The site on this TNase-like domain-containing protein from Alphaproteobacteria poses a mixed chemical problem. Its strands and loops set many carboxylates beside a few basic and hydrophobic side chains, so a binder must cover nonpolar surface while finding partners for charges it takes out of water.

Target sequence: MAACSAERDIGPEPVTEIVWFDGDSGAINGVDFRLADVDAPETGPLKSRGGAQCENERARGFAAKKFMMDATSSASIRITQSIGADRYDREIIRIEVNGEDLAQLGVSAGHLAPWPHRGSKALKAKPDWCK

Starting antibody Fv: VH: EVQLQESGPSLVKPSQTLSLTCSVTGDSVTRDSWSWIRKFPGNKLEYMGYIHESGSTYYHPSLKSRISITRDTSKNQYYLQLNSVTTEDTATYYCARQTLDYWGQGTSVTVSS VL: DIVLTQSPATLSVTPGDSVSLSCRASQSVNDKLHWYQQKSHESPRLLIKYASTLESGIPSRFSGSGSGTDFTLSINSVETEDFGMYFCQQRFRGPLTFGGGTKLEIK

Folding the sequences together gives this model.
Amino acid sequence: MAACSAERDIGPEPVTEIVWFDGDSGAINGVDFRLADVDAPETGPLKSRGGAQCENERARGFAAKKFMMDATSSASIRITQSIGADRYDREIIRIEVNGEDLAQLGVSAGHLAPWPHRGSKALKAKPDWCK
Amino acid sequence: EVQLQESGPSLVKPSQTLSLTCSVTGDSVTRDSWSWIRKFPGNKLEYMGYIHESGSTYYHPSLKSRISITRDTSKNQYYLQLNSVTTEDTATYYCARQTLDYWGQGTSVTVSS
Amino acid sequence: DIVLTQSPATLSVTPGDSVSLSCRASQSVNDKLHWYQQKSHESPRLLIKYASTLESGIPSRFSGSGSGTDFTLSINSVETEDFGMYFCQQRFRGPLTFGGGTKLEIK
Repeated sequence: MAACSAERDIGPEPVTEIVWFDGDSGAINGVDFRLADVDAPETGPLKSRGGAQCENERARGFAAKKFMMDATSSASIRITQSIGADRYDREIIRIEVNGEDLAQLGVSAGHLAPWPHRGSKALKAKPDWCK
Repeated sequence: EVQLQESGPSLVKPSQTLSLTCSVTGDSVTRDSWSWIRKFPGNKLEYMGYIHESGSTYYHPSLKSRISITRDTSKNQYYLQLNSVTTEDTATYYCARQTLDYWGQGTSVTVSS
Repeated sequence: DIVLTQSPATLSVTPGDSVSLSCRASQSVNDKLHWYQQKSHESPRLLIKYASTLESGIPSRFSGSGSGTDFTLSINSVETEDFGMYFCQQRFRGPLTFGGGTKLEIK
């Protein structure tokens, strides 16, 4: 048995609705997801658990969220991979928008940063959005 | 210990707006996601939607045109508003944490002229 | 929408019997299938999450099994407090849906 059986390719699947929570997470028809192997700046209040570490991070987080909303609002959207759930019960996925990988579009636009993982283990430090 | 309690009217007339409140203790409405579920006569359960800790919402497609879920962090409450009700909206309404591990007691709502 | 079909609709048993309740999905939901109990005049209670993981505080006589489309809730040696409704729910693909329920009643 492979170490990660949850990486089965579920194939391209048309998506009718996405609700974005921030730049790397949202819900598809009520099922929470997180984009695989990227990080977005946090949008939460600076003094909250899991919130932004600075005002610049928070502002960048809202810009990333807007980018994702705009990128998916009038586009052909497909879930191209589902890797499994994380400890917060979110499905870890890859998404294509008009045939291009959304996470890569976000990185190229400066709204996301690569944050590769092997299973639950991060392969490098979480990006610093306050520098 | 997380506790949820629904409150609101038990009788609503057709075409009016159903408004319900869920009061939460033992957790913060901004640290988790919070759902509304209803149970029709005949034991059919429907997941109506939720408000995510970010403030974003998800709604069941059949309700999207007339449902609203909001919250008030100062009161630690979240709300259901269902517009233009009909007798088909007669149900017991539950608030629950989004993972459905904590539920309120439920409140019975009848839509009748 | 993913339809969850529970069978039987009603199951009449004597305390001490062991029983199995079925939930069948119209398409695969992997292990994203959860079980709830609702006793008369109570709110639902989460029993099993992810097909087979027993929720904290639930008696060990309850167990769940299955994956994909066919799921089973088992109760080993039914006790009088176990009578009521049992619902399955899928959280694999929206909209989130519940089964129609199985009523477990005393014979």

Binder residues are marked HC (heavy chain) or LC (light chain), and unmarked residues are the target's. Numbering is sequential along each chain. All structures and outcomes here are computed, and none has been confirmed by experiment. Each candidate is made from the incumbent, the best design so far, and compared with it.

## Candidate 1: HC 52

The first swap, HC H52E, replaces a CDR-H2 histidine that rests against Phe21. The modeled complex suggests that it greatly loosens binding. No reliable pose emerges, so the reason is uncertain, but a carboxylate is probably a poor neighbor for that aromatic ring.

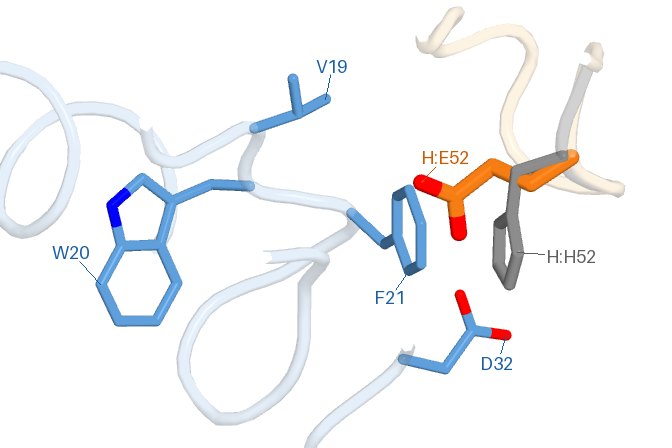
HC H52E is laid onto the earlier pose near Phe21, with the old side chain gray, the new one orange and target residues blue. The close-ups each come from a single predicted structure, whose polar contacts are dashed; the description keeps to bonds found in a majority of the models.

## Candidate 2: LC 50

LC Y50F removes the hydroxyl from a CDR-L2 tyrosine that hydrogen-bonds to Asp89. After this swap, the antibody is expected to bind as before. The phenylalanine lies against Asp89, suggesting that ring contact can stand in for the bond. The incumbent stays.

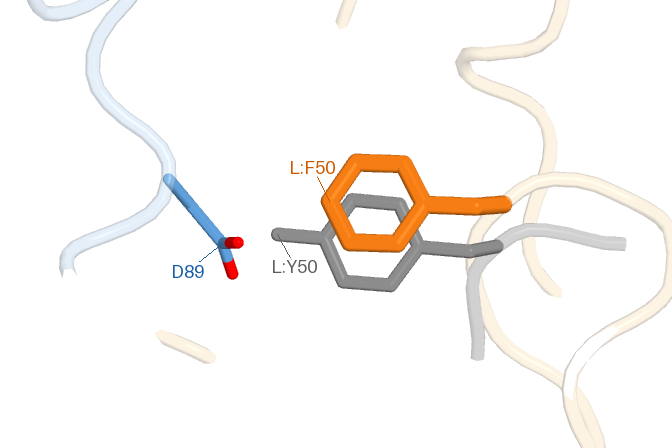
LC Y50F is shown beside Asp89.

## Candidate 3: HC 54 and 56

HC S54D/S56G changes two CDR-H2 serines that both touch Phe21. Versus the incumbent, the pair is predicted to bind far worse, and it cannot be placed with confidence. Charge near the ring or a floppier loop could be responsible.

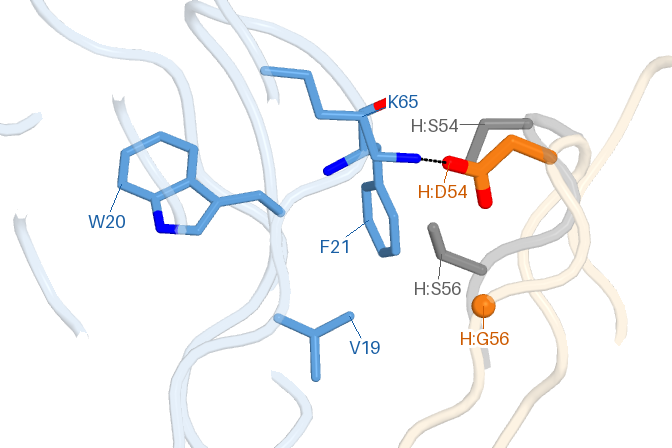
HC S54D/S56G is shown with Val19, Trp20, Phe21 and Lys65.

## Candidate 4: HC 56

HC S56E puts a longer, acidic side chain in place of one of those serines on Phe21. The model suggests tighter binding, making this the new incumbent. The glutamate covers Val19 as well as Phe21 and forms a salt bridge with Lys65. Its length seems to let the methylenes take the nonpolar contact while the tip reaches an opposite charge.

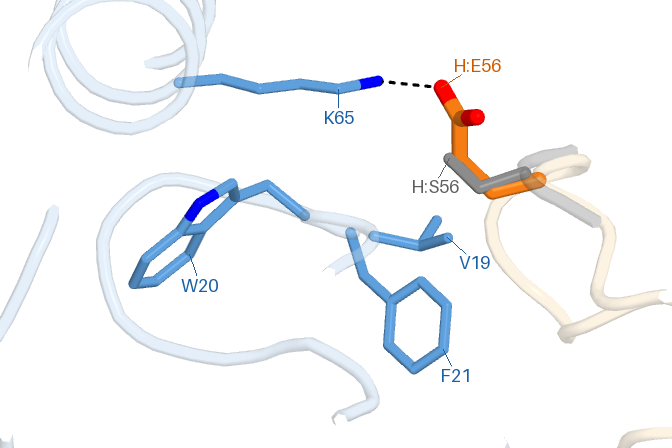
HC S56E is shown with Val19, Phe21 and Lys65.

## Candidate 5: HC 58

HC Y58W enlarges a CDR-H2 aromatic that lies over Asn29 and Gly30. With tryptophan there, the antibody is predicted to bind more tightly, and the swap is carried forward. The indole covers the same two residues, and HC Gln98 gains a hydrogen bond to Asp32. Glycine leaves its backbone accessible, which may suit a broader ring.

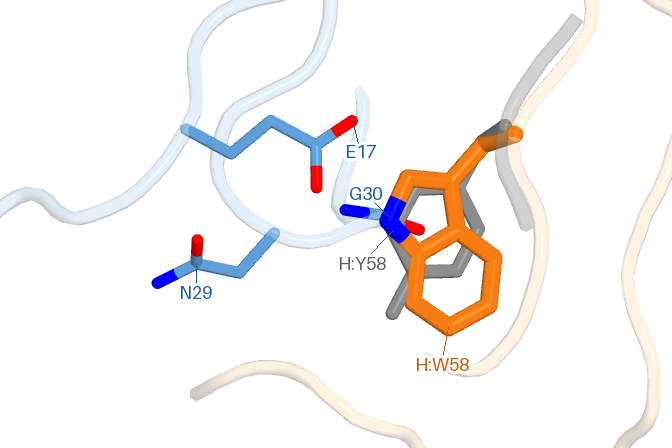
HC Y58W is shown with Glu17, Asn29 and Gly30.

## Candidate 6: HC 50 and LC 92

This candidate combines HC Y50K with LC F92M. The CDR-H2 tyrosine contacts Phe21 and Gly30 and hydrogen-bonds to Asp32, while the CDR-L3 phenylalanine only grazes Val31. Predicted binding is far worse than the incumbent's. The lysine pairs with Asp32 and bonds to the Gly30 backbone but leaves Phe21, and the methionine merely brushes Asp9 and Val31. Lost aromatic packing may outweigh the new salt bridge, though either swap could contribute.

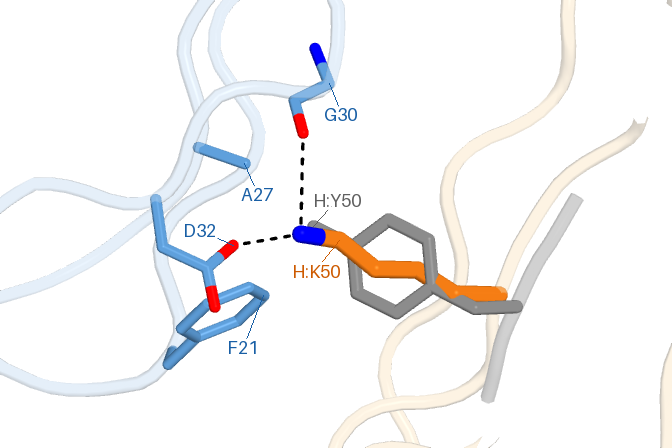
HC Y50K is shown with Phe21, Gly30 and Asp32.

## Candidate 7: HC 56 and 58

HC E56N/W58Y alters the glutamate that spans Val19, Phe21 and Lys65, and the tryptophan over Asn29 and Gly30. The modeled complex points to much looser binding. Both replacements keep their packing partners, but the Lys65 salt bridge disappears, as does the bond from HC Gln98 to Asp32. Giving up both the charge and the larger ring plausibly explains the drop.

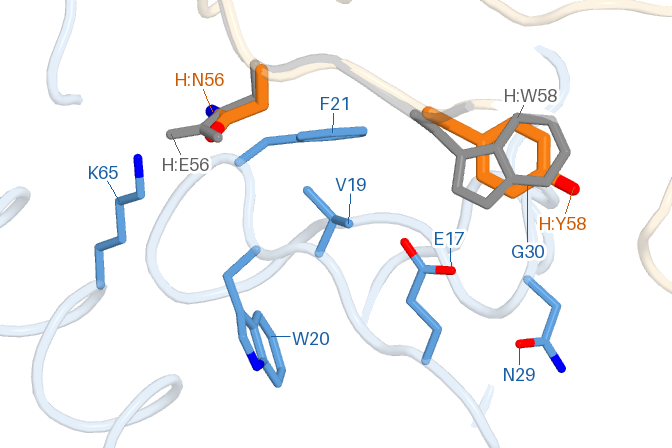
HC E56N/W58Y is shown with Val19, Phe21, Asn29, Gly30 and Lys65.

## Candidate 8: HC 50

HC Y50P changes only the tyrosine that meets Phe21, Gly30 and Asp32. Afterward, the antibody is predicted to bind far more loosely. Proline makes no lasting contact, and HC Gln98 loses Asp32, although HC Thr99 now touches Asp89. Proline probably fails to fill the ring's space and may also distort the backbone.

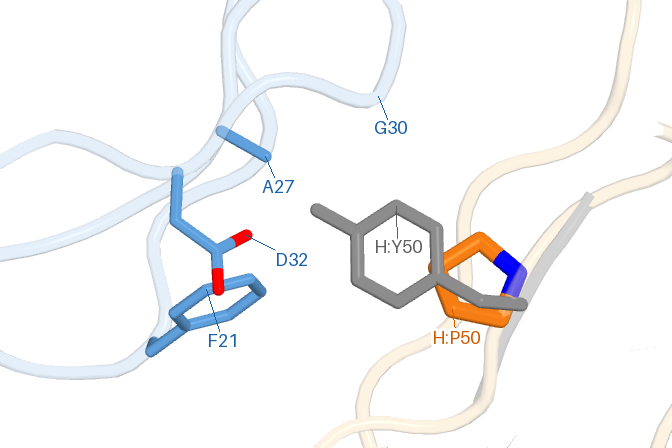
HC Y50P is shown with Phe21, Gly30 and Asp32.

## Candidate 9: HC 52

HC H52Y offers Phe21 a larger ring than the histidine now against it. Compared with the incumbent, it is expected to bind far worse. With no dependable pose, crowding by the longer side chain is only a guess.

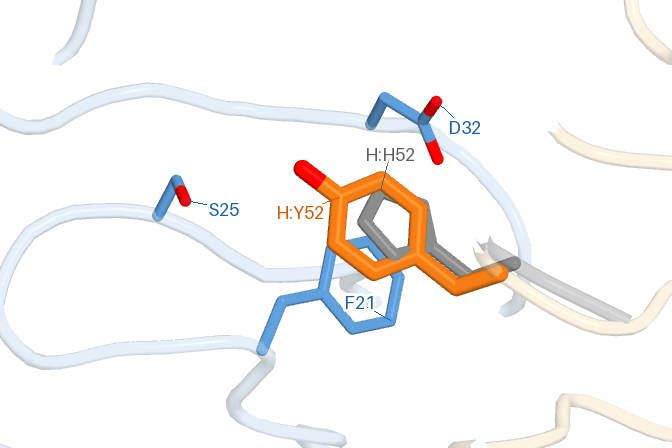
HC H52Y is shown with Phe21, Ser25 and Asp32.

## Candidate 10: HC 98 and LC 32

HC Q98R and LC K32R introduce two arginines. The CDR-H3 glutamine hydrogen-bonds to Asp32, and the CDR-L1 lysine pairs with Glu91. The model suggests that together they tighten binding, and both enter the incumbent.

HC Arg98 forms a salt bridge with Asp32 and bonds to the Gly30 backbone. LC Arg32 bridges Glu7 and Glu91 while resting on Gly84, and LC Phe92 settles against Glu91. Guanidinium groups can serve several acceptors at once, which likely suits this acidic surface, but the two swaps' shares are unknown.

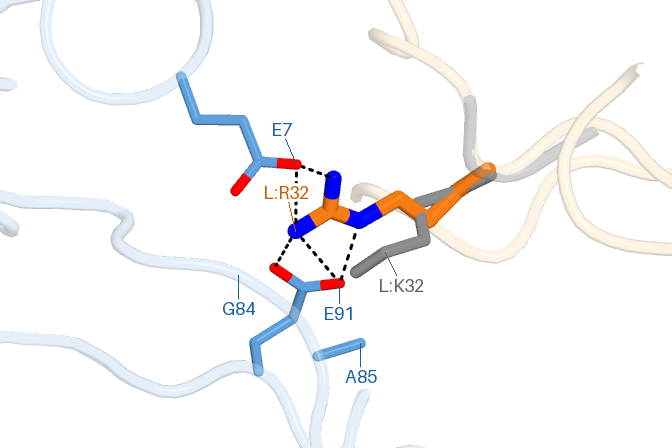
LC K32R is shown with Glu7, Gly84 and Glu91.

## Candidate 11: HC 98 and LC 93

HC R98Q and LC R93Q neutralize two arginines. The first engages Asp32 and Gly30, while the second, in CDR-L3, pairs with Glu13 and hydrogen-bonds to Ser82. After these swaps, computed binding is looser. HC Gln98 keeps a hydrogen bond to Asp32, LC Gln93 only skims Pro12, Glu13 and Val31, and LC Phe92 leaves Glu91. The two missing salt bridges are a reasonable joint explanation.

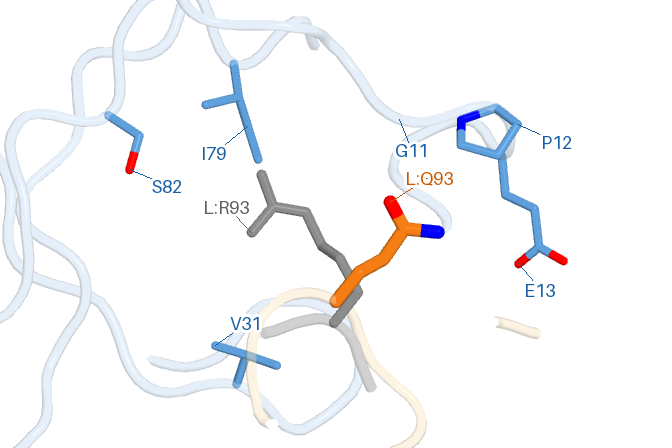
LC R93Q is shown with Pro12, Glu13, Val31 and Ser82.

## Candidate 12: HC 98 and LC 94

HC R98S shortens the arginine on Asp32 and Gly30, while LC G94T adds bulk at a CDR-L3 glycine lightly touching Ile28, Asn29 and Val31. The candidate is predicted to bind far worse than the incumbent.

The serine finds no stable partner. The threonine lies on Asn29 and Gly30, bonding to the former's backbone, and LC Asn30 reaches Arg8 and Asp9. However, HC Tyr50 loses its packing on Phe21 and Gly30, and HC Trp58 leaves Asn29. The new contacts may come from a shifted fit that sacrifices better ones.

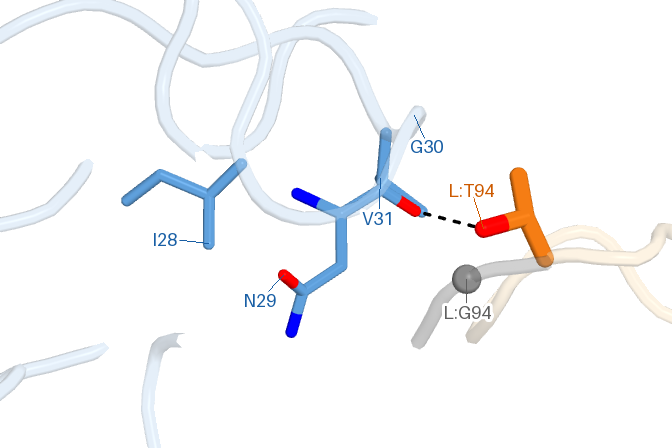
LC G94T is shown with Ile28, Asn29, Gly30 and Val31.

## Candidate 13: LC 91

LC R91K exchanges the CDR-L3 arginine paired with Asp89 for another base. The modeled complex suggests essentially unchanged binding, so the incumbent stands. Lysine preserves the salt bridge, and for this single partner either cation appears adequate.

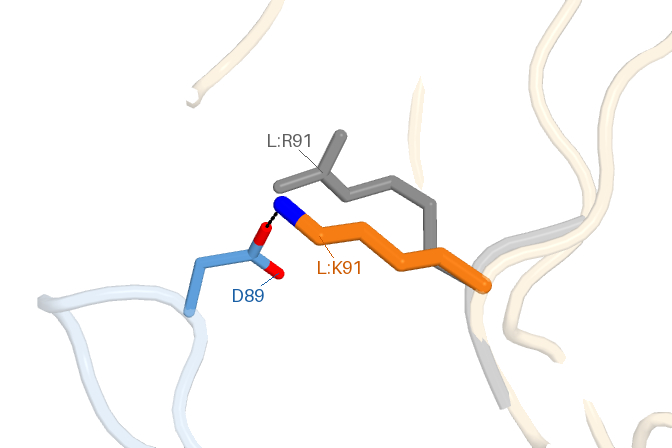
LC R91K is shown beside Asp89.

## Candidate 14: HC 50 and 98

HC Y50S/R98N shrinks two residues that both engage Gly30 and Asp32, the tyrosine also covering Phe21. With these swaps, the antibody is expected to bind more loosely. The serine holds no consistent contact and the asparagine scarcely reaches Asp32, while LC Phe92 picks up Ser82. Both replacements seem too short for this patch.

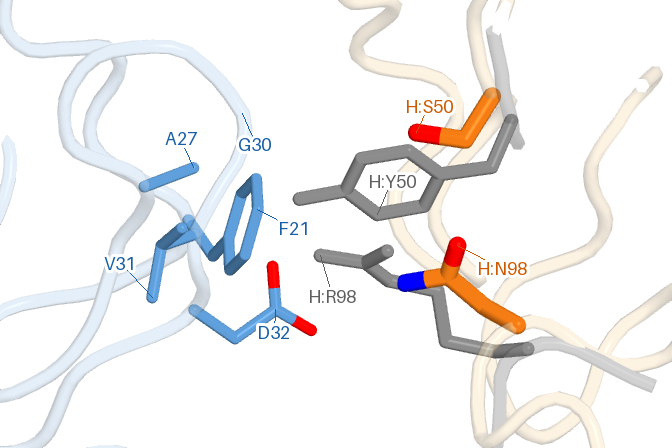
HC Y50S/R98N is shown with Phe21, Gly30 and Asp32.

## Candidate 15: HC 52

HC H52F substitutes a nonpolar ring for the histidine on Phe21. Against the incumbent, it is predicted to bind worse. The phenylalanine still meets Phe21, but HC Tyr50 no longer does. HC Arg98 trades its Gly30 backbone bond for one to Tyr88, and packing increases at Asp32 and Glu91. Since glutamate and tyrosine also lose ground here, histidine's compact, polar ring may best fit among its neighbors.

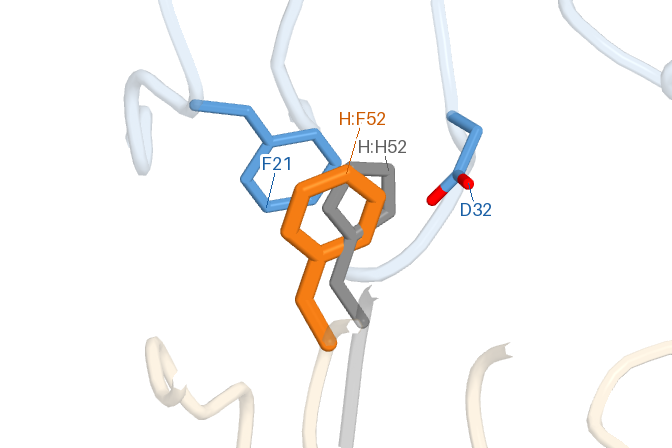
HC H52F is shown with Phe21 and Asp32.

## What the target wants

The best design is candidate 10, carrying HC S56E/Y58W/Q98R and LC K32R. It has a confidently modeled interface and is predicted to bind far better than the starting antibody.

Final sequence: VH: EVQLQESGPSLVKPSQTLSLTCSVTGDSVTRDSWSWIRKFPGNKLEYMGYIHESGETWYHPSLKSRISITRDTSKNQYYLQLNSVTTEDTATYYCARRTLDYWGQGTSVTVSS VL: DIVLTQSPATLSVTPGDSVSLSCRASQSVNDRLHWYQQKSHESPRLLIKYASTLESGIPSRFSGSGSGTDFTLSINSVETEDFGMYFCQQRFRGPLTFGGGTKLEIK

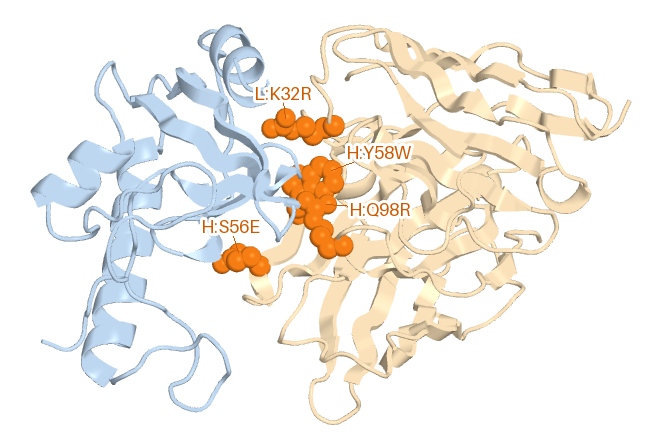
The final complex shows the target in pale blue, the binder in pale orange and the changed side chains as orange spheres.

The predictions favor ring contact over Phe21, Asn29 and Gly30, supplied by HC Tyr50, His52 and Trp58. Beside these rings, they favor a long acid at HC 56 that crosses Val19 to reach Lys65.

For the carboxylates, they favor long basic side chains: HC Arg98 at Asp32, LC Arg32 between Glu7 and Glu91, and LC Arg93 at Glu13, although these were varied only in combinations. Asp89 is more permissive, accepting arginine or lysine at LC 91 and tyrosine or phenylalanine at LC 50.

The models argue against acidic or larger aromatic replacements for HC His52, removing the ring at HC 50, and short neutral residues at HC 98. An added salt bridge or hydrogen bond is no assurance of better predicted binding when the aromatic packing is lost with it.